# Mutating a minibinder against a bacterial Cof-subfamily HAD hydrolase

The target is a bacterial hydrolase of the Cof subfamily, within subfamily IIB of the haloacid dehalogenase (HAD) superfamily.

Target sequence: MSGKRAIRLLLADVDGTLVTSEKVLTEAAKRAVRDLDDAGITFAITSGRPPRGMAMLVTPLALRTPIAAFNGGILVKPDLSVIEAHFLPPKVAEHTLQFLIDRGADVWVYTEDEWLIRNSRAPHVERETNTVKFGPKVVSSFTADHLSHAAKIVGVSDNSKLITDSERALADDLGRNASVAHSQPYYLDITPSEANKGSVVKTLSRLLGIPAAEIATIGDMPNDIPMFNESGYSIAMGQASDDVKIKADAVTDSNENDGFAKAVSRYVLAQTGMQVRDRASEDKI

Starting minibinder: SEDEELFERVFDAFVAEAAAEGRPREDLTHKEFTQFAKERLPDDEVIRRLIHILTSDPRYRLR

This is the structural model for those sequences.
């Protein structure tokens, strides 16, 4: 069933995979995506970034597929219109907000299209602006409407013990109603349980009619392991930790050495070419 | 080093076992080596160190 099965979709993480550490989308990466298109293989991207933070990839890669933002919490069309959204339950968002404020953390609320903050002079706002490539919207308070559209809530503090203690306490309080994990020593992320990259594979399989066994995935971080597990073929980037590499079917070069483009050629197109070549050679000896 | 010596023993055994089954070196995969190591070595930390050597040295590159 699996060993010679043609790959029909490649799902790629963005940061650390599709782009360099300087966030450059190389000519080799762009050519690789064109080569996938020429071979009839569907290409899709996923990232922890909000939808607006992925918009700059649409034109250079000629993306025509659903884009999985917030690690699968929000799926958008290339024009950023929402296909499917998972928000925190409003009472979970309200509890989380109050919990973090009471402990002295700054709080950020991400909706499907806005990054909401209360204080533009707060720590890390400038850093996050550079990361997501759009600026926050400053609000005097988070409204009920904001909290009913919370795709992610972030607790922000330079006190790493506050972040660690809050992670444990919130995880206990919320149980399976939300995922609670720090993404940096100074960021605590609270997201819907559906916001994981394994869920992205399942959702794309359903929406595009491509069995998960015919989906290849490529990534570099521990949060990519769920999509490795759900896909039929997984590829770790060369700079990934050994823990990530051990979970993948193959390992390519680093994102600094065009590992994405090399993986497309070596592991994705080679498999499809073998299947296509077998059919094409039926009239020839 | 001790890790390199262990790696070479495990890698050579992997290749030899595959050859006995009629599989050439060129067809062997990263996934197959990882599974081979997990079946024979109980310590995940040791396995991680072998994976590090496998993926750092082009001489041992697998499919």
């Amino acid at each position: 069933m699996s060993g010679k099965r043609a790959i029909r979709l490649l799902l790629a993480d963005v940061d650390g995979t599709l782009v360099t550490s300087e966030k450059v989308l190389t000519e080799a990466a762009k050519r690789a995506v064109r080569d996938l298109d020429d071979a009839g293989i569907t290409f899709a991207i996923t990232s922890g970034r909000p939808p607006r933070g992925m918009a700059m990839l649409v034109t250079p890669l000629a993306l025509r597929t659903p884009i999985a933002a917030f690690n699968g919490g929000i799926l958008v069309k290339p024009d950023l219109s929402v296909i499917e959204a998972h928000f925190l339950p409003p009472k979970v968002a309200e509890h989380t907000l109050q919990f973090l404020i009471d402990r002295g953390a700054d709080v950020w609320v991400y909706t499907e299209d806005e990054w909401l903050i209360r204080n533009s002079r707060a720590p890390h706002v400038e850093r996050e602006t550079n990361t997501v490539k759009f600026g926050p919207k400053v609000v005097s308070s988070f409204t009920a409407d904001h909290l009913s559209h919370a795709a992610k809530i972030v607790g922000v503090s330079d006190n790493s013990k506050l972040i660690t203690d809050s992670e444990r306490a919130l995880a206990d309080d919320l149980g399976r109603n939300a995922s609670v994990a720090h993404s940096q020593p100074y960021y605590l992320d609270i997201t819907p349980s559906e916001a994981n990259k394994g869920s992205v594979v399942k959702t794309l399989s359903r929406l595009l009619g491509i069995p998960a066994a015919e989906i290849a995935t490529i990534g570099d971080m521990p949060n990519d392991i769920p999509m490795f597990n759900e896909s039929g073929y997984s590829i770790a980037m060369g700079q990934a930790s050994d823990d990530v590499k051990i979970k993948a079917d193959a390992v390519t070069d680093s994102n600094e050495n065009d590992g994405f483009a090399k993986a497309v050629s070596r592991y994705v197109l080679a498999q499809t070419g073998m299947q296509v070549r077998d059919r094409a050679s039926e009239d020839k000896i | 080093s001790e890790d390199e010596e262990l790696f070479e023993r495990v890698f050579d055994a992997f290749v030899a076992e595959a050859a006995a089954e009629g599989r050439p070196r060129e067809d062997l995969t990263h996934k197959e080596f990882t599974q081979f190591a997990k079946e024979r070595l109980p310590d995940d930390e040791v396995i991680r160190r072998l994976i590090h050597i496998l993926t750092s040295d082009p001489r041992y590159r697998l499919r």

Nothing here was measured: every structure and every effect on binding comes from a structure prediction model.

## K31E + I51E + R61I

What happens when the starting binder takes on K31E + I51E + R61I? The mutant is predicted to bind worse, and the model cannot place it reliably on the target.

In the starting design, K31 in the binder's second helix forms a salt bridge and a backbone hydrogen bond with target D249. I51, in the third helix, just grazes target K245 and I246. R61, in the terminal loop, pairs with target D253 and lies against target R266. The mutations remove the positive partners of both aspartates and put a charge near the nonpolar I246. Any of these could hurt, and this mutant cannot separate them.

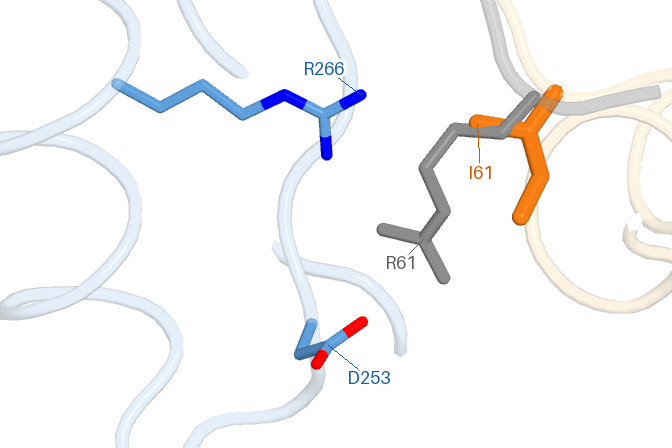
R61I near target D253 and R266, with the mutant laid onto the earlier pose; the old side chain is gray, the new one orange and the target's residues blue. Throughout, dashed lines are the polar contacts of just the one model drawn; only those that persist from model to model count as bonds in the text.

## K31E + I47M + R48E

How does the starting design respond to K31E + I47M + R48E? Computed binding goes down, and the mutant's position on the target is uncertain.

Both I47 and R48 belong to the binder's third helix. I47 rests against target I246, while R48 lies along target D242 and D243 and forms a salt bridge with the latter. Glutamates at 31 and 48 would face the aspartates that used to attract those positions. Repulsion is a reasonable explanation, although the longer methionine may contribute too.

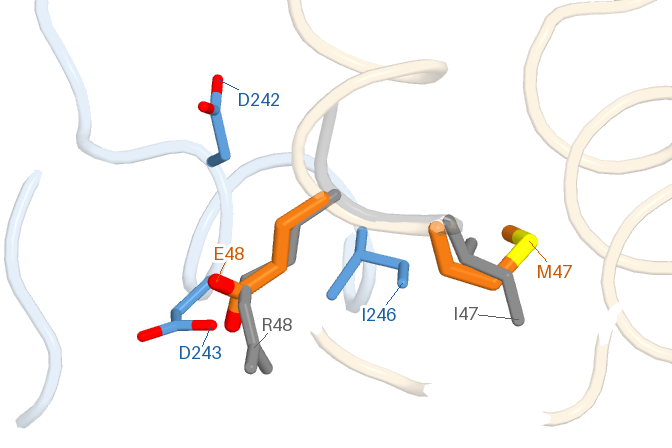
R48E and I47M near target D242, D243 and I246, with the mutant laid onto the earlier pose.

## I51V

What does shortening binder I51 to valine do? It brings a predicted loss, with no dependable placement of the binder.

Isoleucine here only just reaches target K245 and I246. Valine keeps the branched shape but has one carbon fewer, so it may fall short of that surface or leave a gap among the binder's own helices.

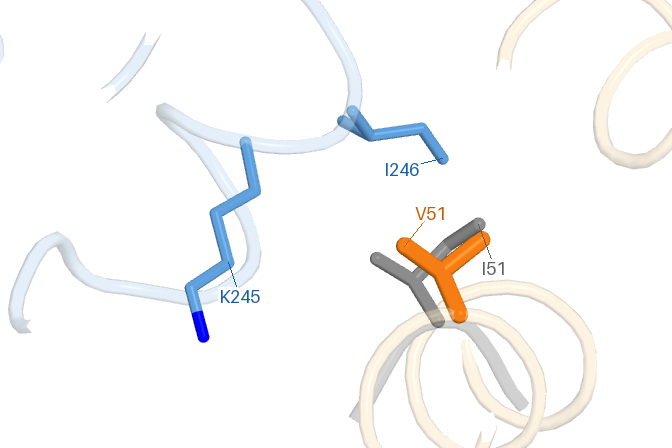
I51V beside target K245 and I246.

## K31I

How does the binder fare with K31I alone? The modelled interaction gets weaker, and no convincing arrangement of the complex emerges.

Isoleucine cannot reproduce the lysine's salt bridge with target D249. Its branching close to the backbone might also disturb the main-chain hydrogen bond to that residue. Since this mutation introduces no negative charge, the result suggests that losing the long, basic side chain is costly in itself.

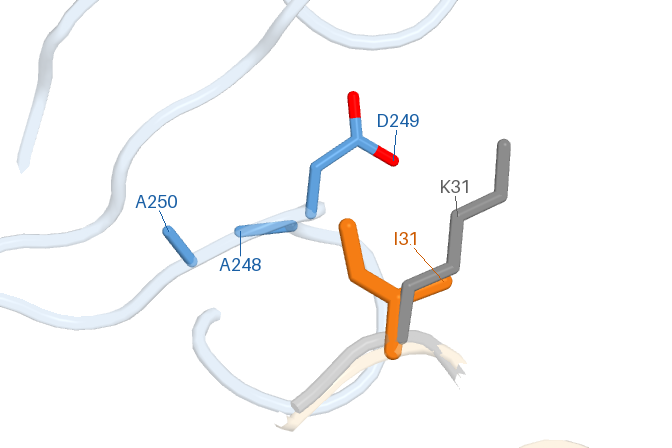
K31I near target A248, D249 and A250, with the mutant laid onto the earlier pose.

## I51L

What if binder I51 becomes leucine? By the model, the mutant is less likely to bind, and its pose is again in doubt.

Leucine matches isoleucine in size but branches farther from the backbone. With valine also unfavorable, the position appears sensitive to shape as well as volume. The isoleucine's faint contact with target K245 and I246 does not explain that sensitivity.

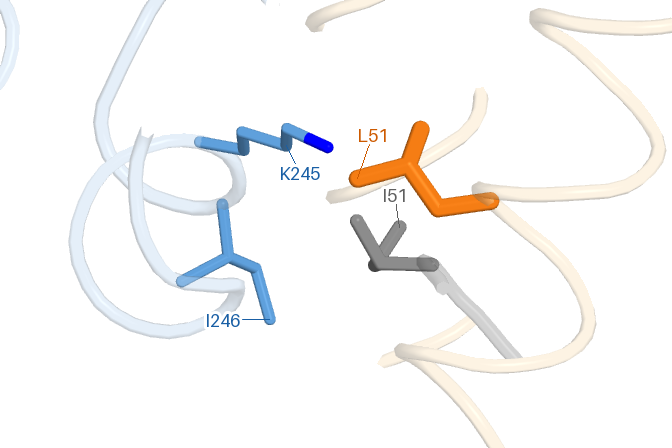
I51L beside target K245 and I246.

## R48K

What comes of exchanging one basic residue for another with R48K? The result is a predicted gain, and this mutant becomes the best design so far.

The lysine keeps the arginine's contacts with target D242 and D243, including the D243 salt bridge, and also reaches target I246. Nearby, binder I51 settles against target K245. Lysine's slimmer tip may let the third helix sit more snugly while still supplying a positive charge.

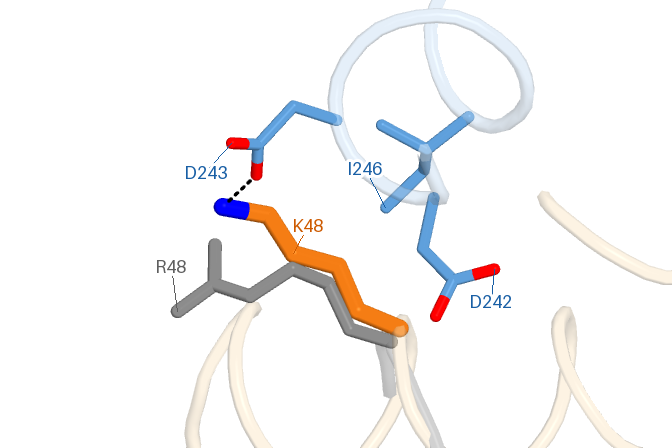
R48K with target D242, D243 and I246.

## H30F

With K48 in place, what is the effect of H30F in the binder's second helix? The modelled interaction gets much stronger, so F30 joins K48 in the best design so far.

The histidine donates a hydrogen bond to the backbone of target K245 and touches target A250 and V251. Phenylalanine gives up that bond but lies against K245, A250 and V251 together, and binder I51 now meets target I246. Alanine, valine and the hydrocarbon stem of a lysine make a largely nonpolar surface. Covering it with a hydrophobic ring is probably worth more than the lost hydrogen bond.

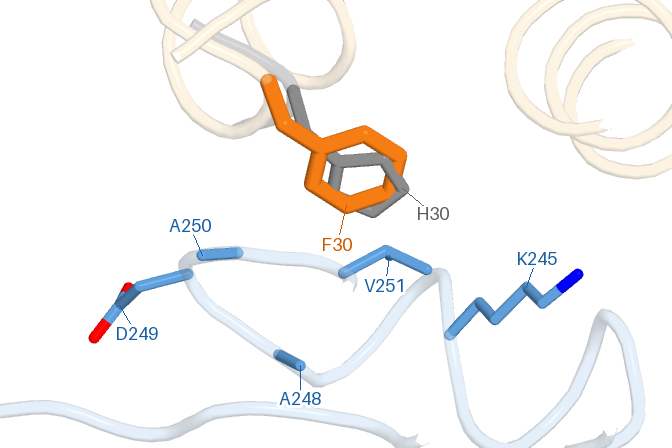
H30F with target K245, A248, D249, A250 and V251.

## K31R + I47V + R63Y

How does adding K31R + I47V + R63Y change the design carrying F30 and K48? Computed binding goes up, and all three mutations are carried forward.

In the preceding design, binder K31 still has its backbone hydrogen bond to target D249 but no longer a salt bridge. Arginine keeps the former and restores the latter. V47 touches target I246 as the isoleucine did, and binder D44 now contacts I246 as well.

At the end of the binder's loop, R63 only brushes target Y267. Tyrosine lies against both R266 and Y267 of the target and makes a backbone hydrogen bond with Y267, while binder L62 gains one with R266. An aromatic ring plausibly suits this arginine and tyrosine pair better than another positive charge. The gain belongs to the set, however, because none of the three is tested alone.

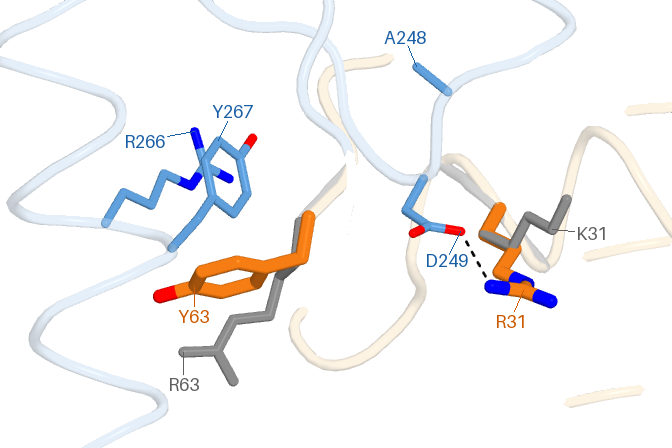
K31R and R63Y with target A248, D249, R266 and Y267.

## Y63W

What does a larger ring at the binder's last position do? Y63W is predicted to bind worse than the best design so far, so the tyrosine stays.

Tryptophan remains against target R266 but leaves Y267, touching target V251 and forming a hydrogen bond with target D253. The backbone hydrogen bond shifts from Y267 to R266, and binder R61 no longer has its charge close to R266. The bulkier ring seems to rearrange the loop, and the new contacts apparently do not make up for those with Y267.

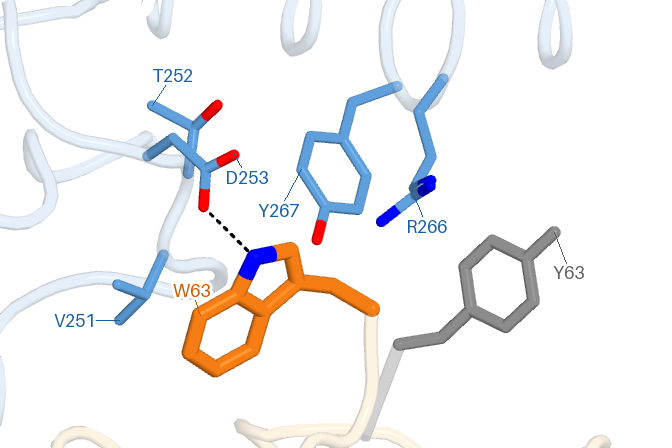
Y63W with target V251, T252, D253, R266 and Y267, with the old binder laid onto the new pose.

## L62M

How does the neighboring loop position take L62M? Computed binding falls, and leucine is retained.

Binder L62 engages target R266 through a backbone hydrogen bond. With methionine, that bond moves to target Y267, and binder Y63 loses its own backbone bond to Y267. The effect is probably indirect, with the side chain influencing how the loop's main chain lines up along the target.

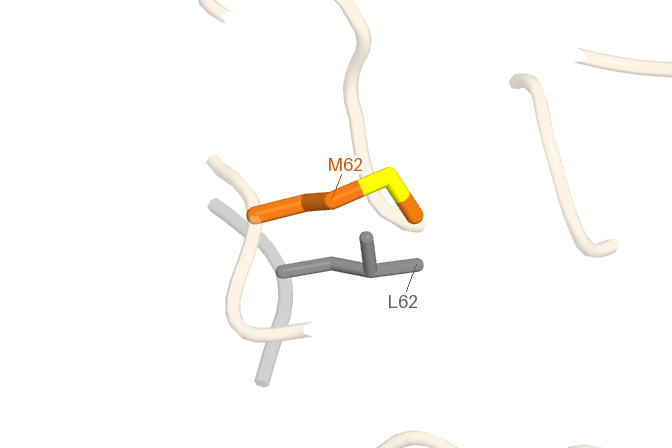
L62M, with no target residue close enough to be drawn.

## T55E

What happens with T55E in the binder's third helix? There is a large predicted loss, and the model no longer settles on a trustworthy complex.

Binder T55 forms a hydrogen bond with target K245 and fits against both K245 and V251. Glutamate might look like a natural partner for a lysine, but it is longer than threonine and costly to bury. A likely reading is that this spot needs a compact side chain that can offer a hydrogen bond and still sit beside a valine.

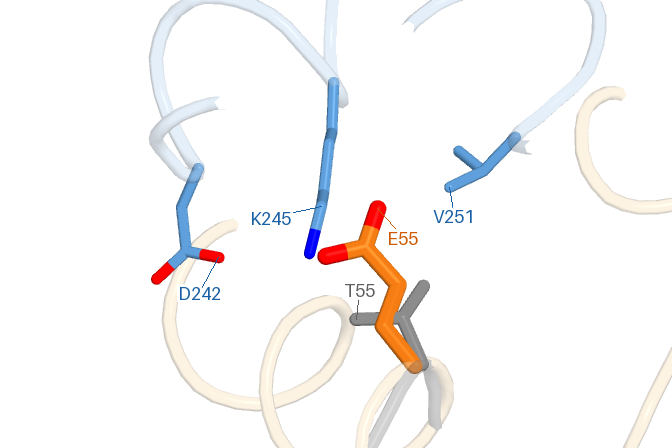
T55E near target D242, K245 and V251, with the mutant laid onto the earlier pose.

## K48R

What if K48R returns the original arginine to the best design so far? The modelled interaction gets much weaker, and the lysine is kept.

Arginine preserves the contacts with target D242 and D243, salt bridge included. It does not touch target I246, however, and binder D44 and I51 lose that residue too. Lysine is thus preferred in two different backgrounds. Because the charge is the same, the difference probably lies in how closely the third helix fits around I246.

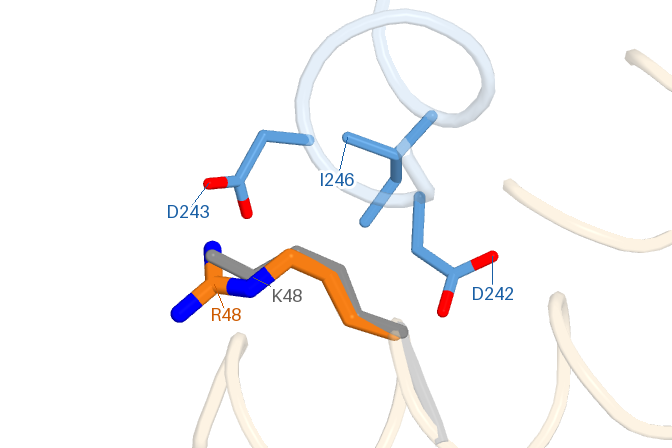
K48R with target D242, D243 and I246.

## R61S

How does the binder's loop respond to R61S? Computed binding is essentially unchanged, and R61 stays.

In the best design so far, R61 lacks its original salt bridge with target D253 and lies against the like-charged target R266. Serine removes the repulsion but also most of the contact. These effects may cancel, or both may be small.

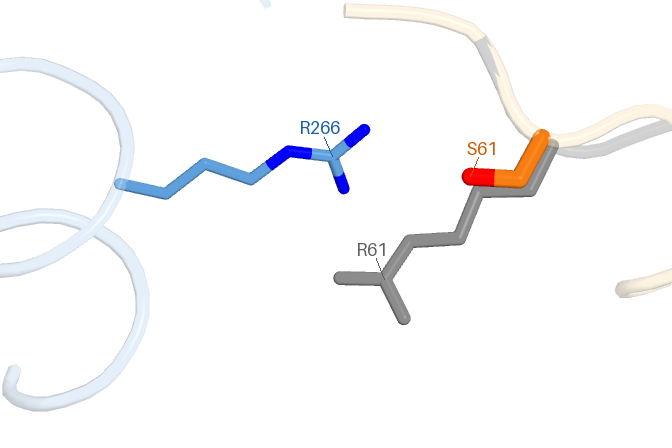
R61S beside target R266.

## V47T

What does a hydroxyl group at binder position 47 do? V47T is predicted to bind about as well as the best design so far, which keeps its valine.

Threonine has nearly the same shape as valine and maintains the contact with target I246. This suggests that a small branched side chain suffices here, even a partly polar one.

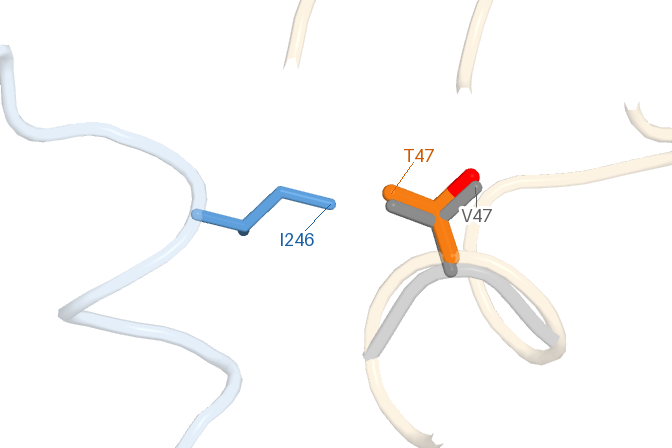
V47T beside target I246.

## H30F + K31R + I47V + R48K + R63Y

The best design overall carries these five mutations. It is predicted to bind far better than the starting design, and the model is confident in its interface.

Final minibinder: SEDEELFERVFDAFVAEAAAEGRPREDLTFREFTQFAKERLPDDEVVKRLIHILTSDPRYRLY

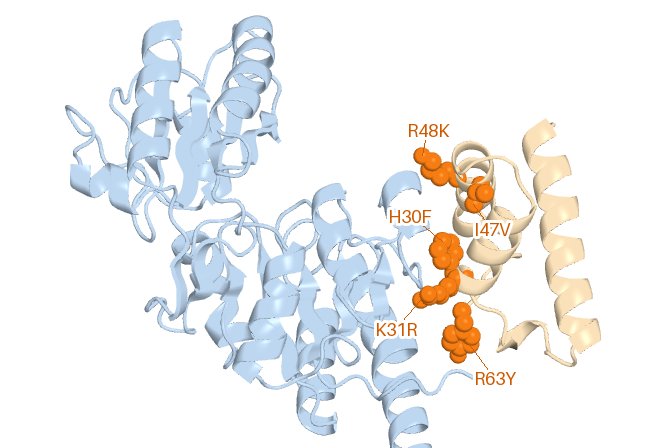
The whole final complex, with the target in pale blue, the binder in pale orange and the side chains that differ from the start as orange spheres.

## What this target wants from a binder

The predictions favor nonpolar coverage of target K245, I246, A250 and V251, flanked by positive charges for the target's aspartates. On the binder, that means phenylalanine at 30, isoleucine at 51 and a compact, hydrogen-bonding threonine at 55. Position 48 is best served by lysine, which pairs with target D243 while reaching I246. Position 31 suits a basic residue facing target D249, though arginine's advantage over lysine is not isolated.

In the binder's loop, the model favors L62 and Y63, whose backbones bond to target R266 and Y267. There is more freedom at 47, where valine and threonine are comparable, and at 61, where serine can stand in for arginine.

The predictions argue against isoleucine at 31, arginine at 48, valine or leucine at 51, glutamate at 55, methionine at 62 and tryptophan at 63. Glutamates at 31, 48 and 51 also look unfavorable, though they appear only in combination with other mutations.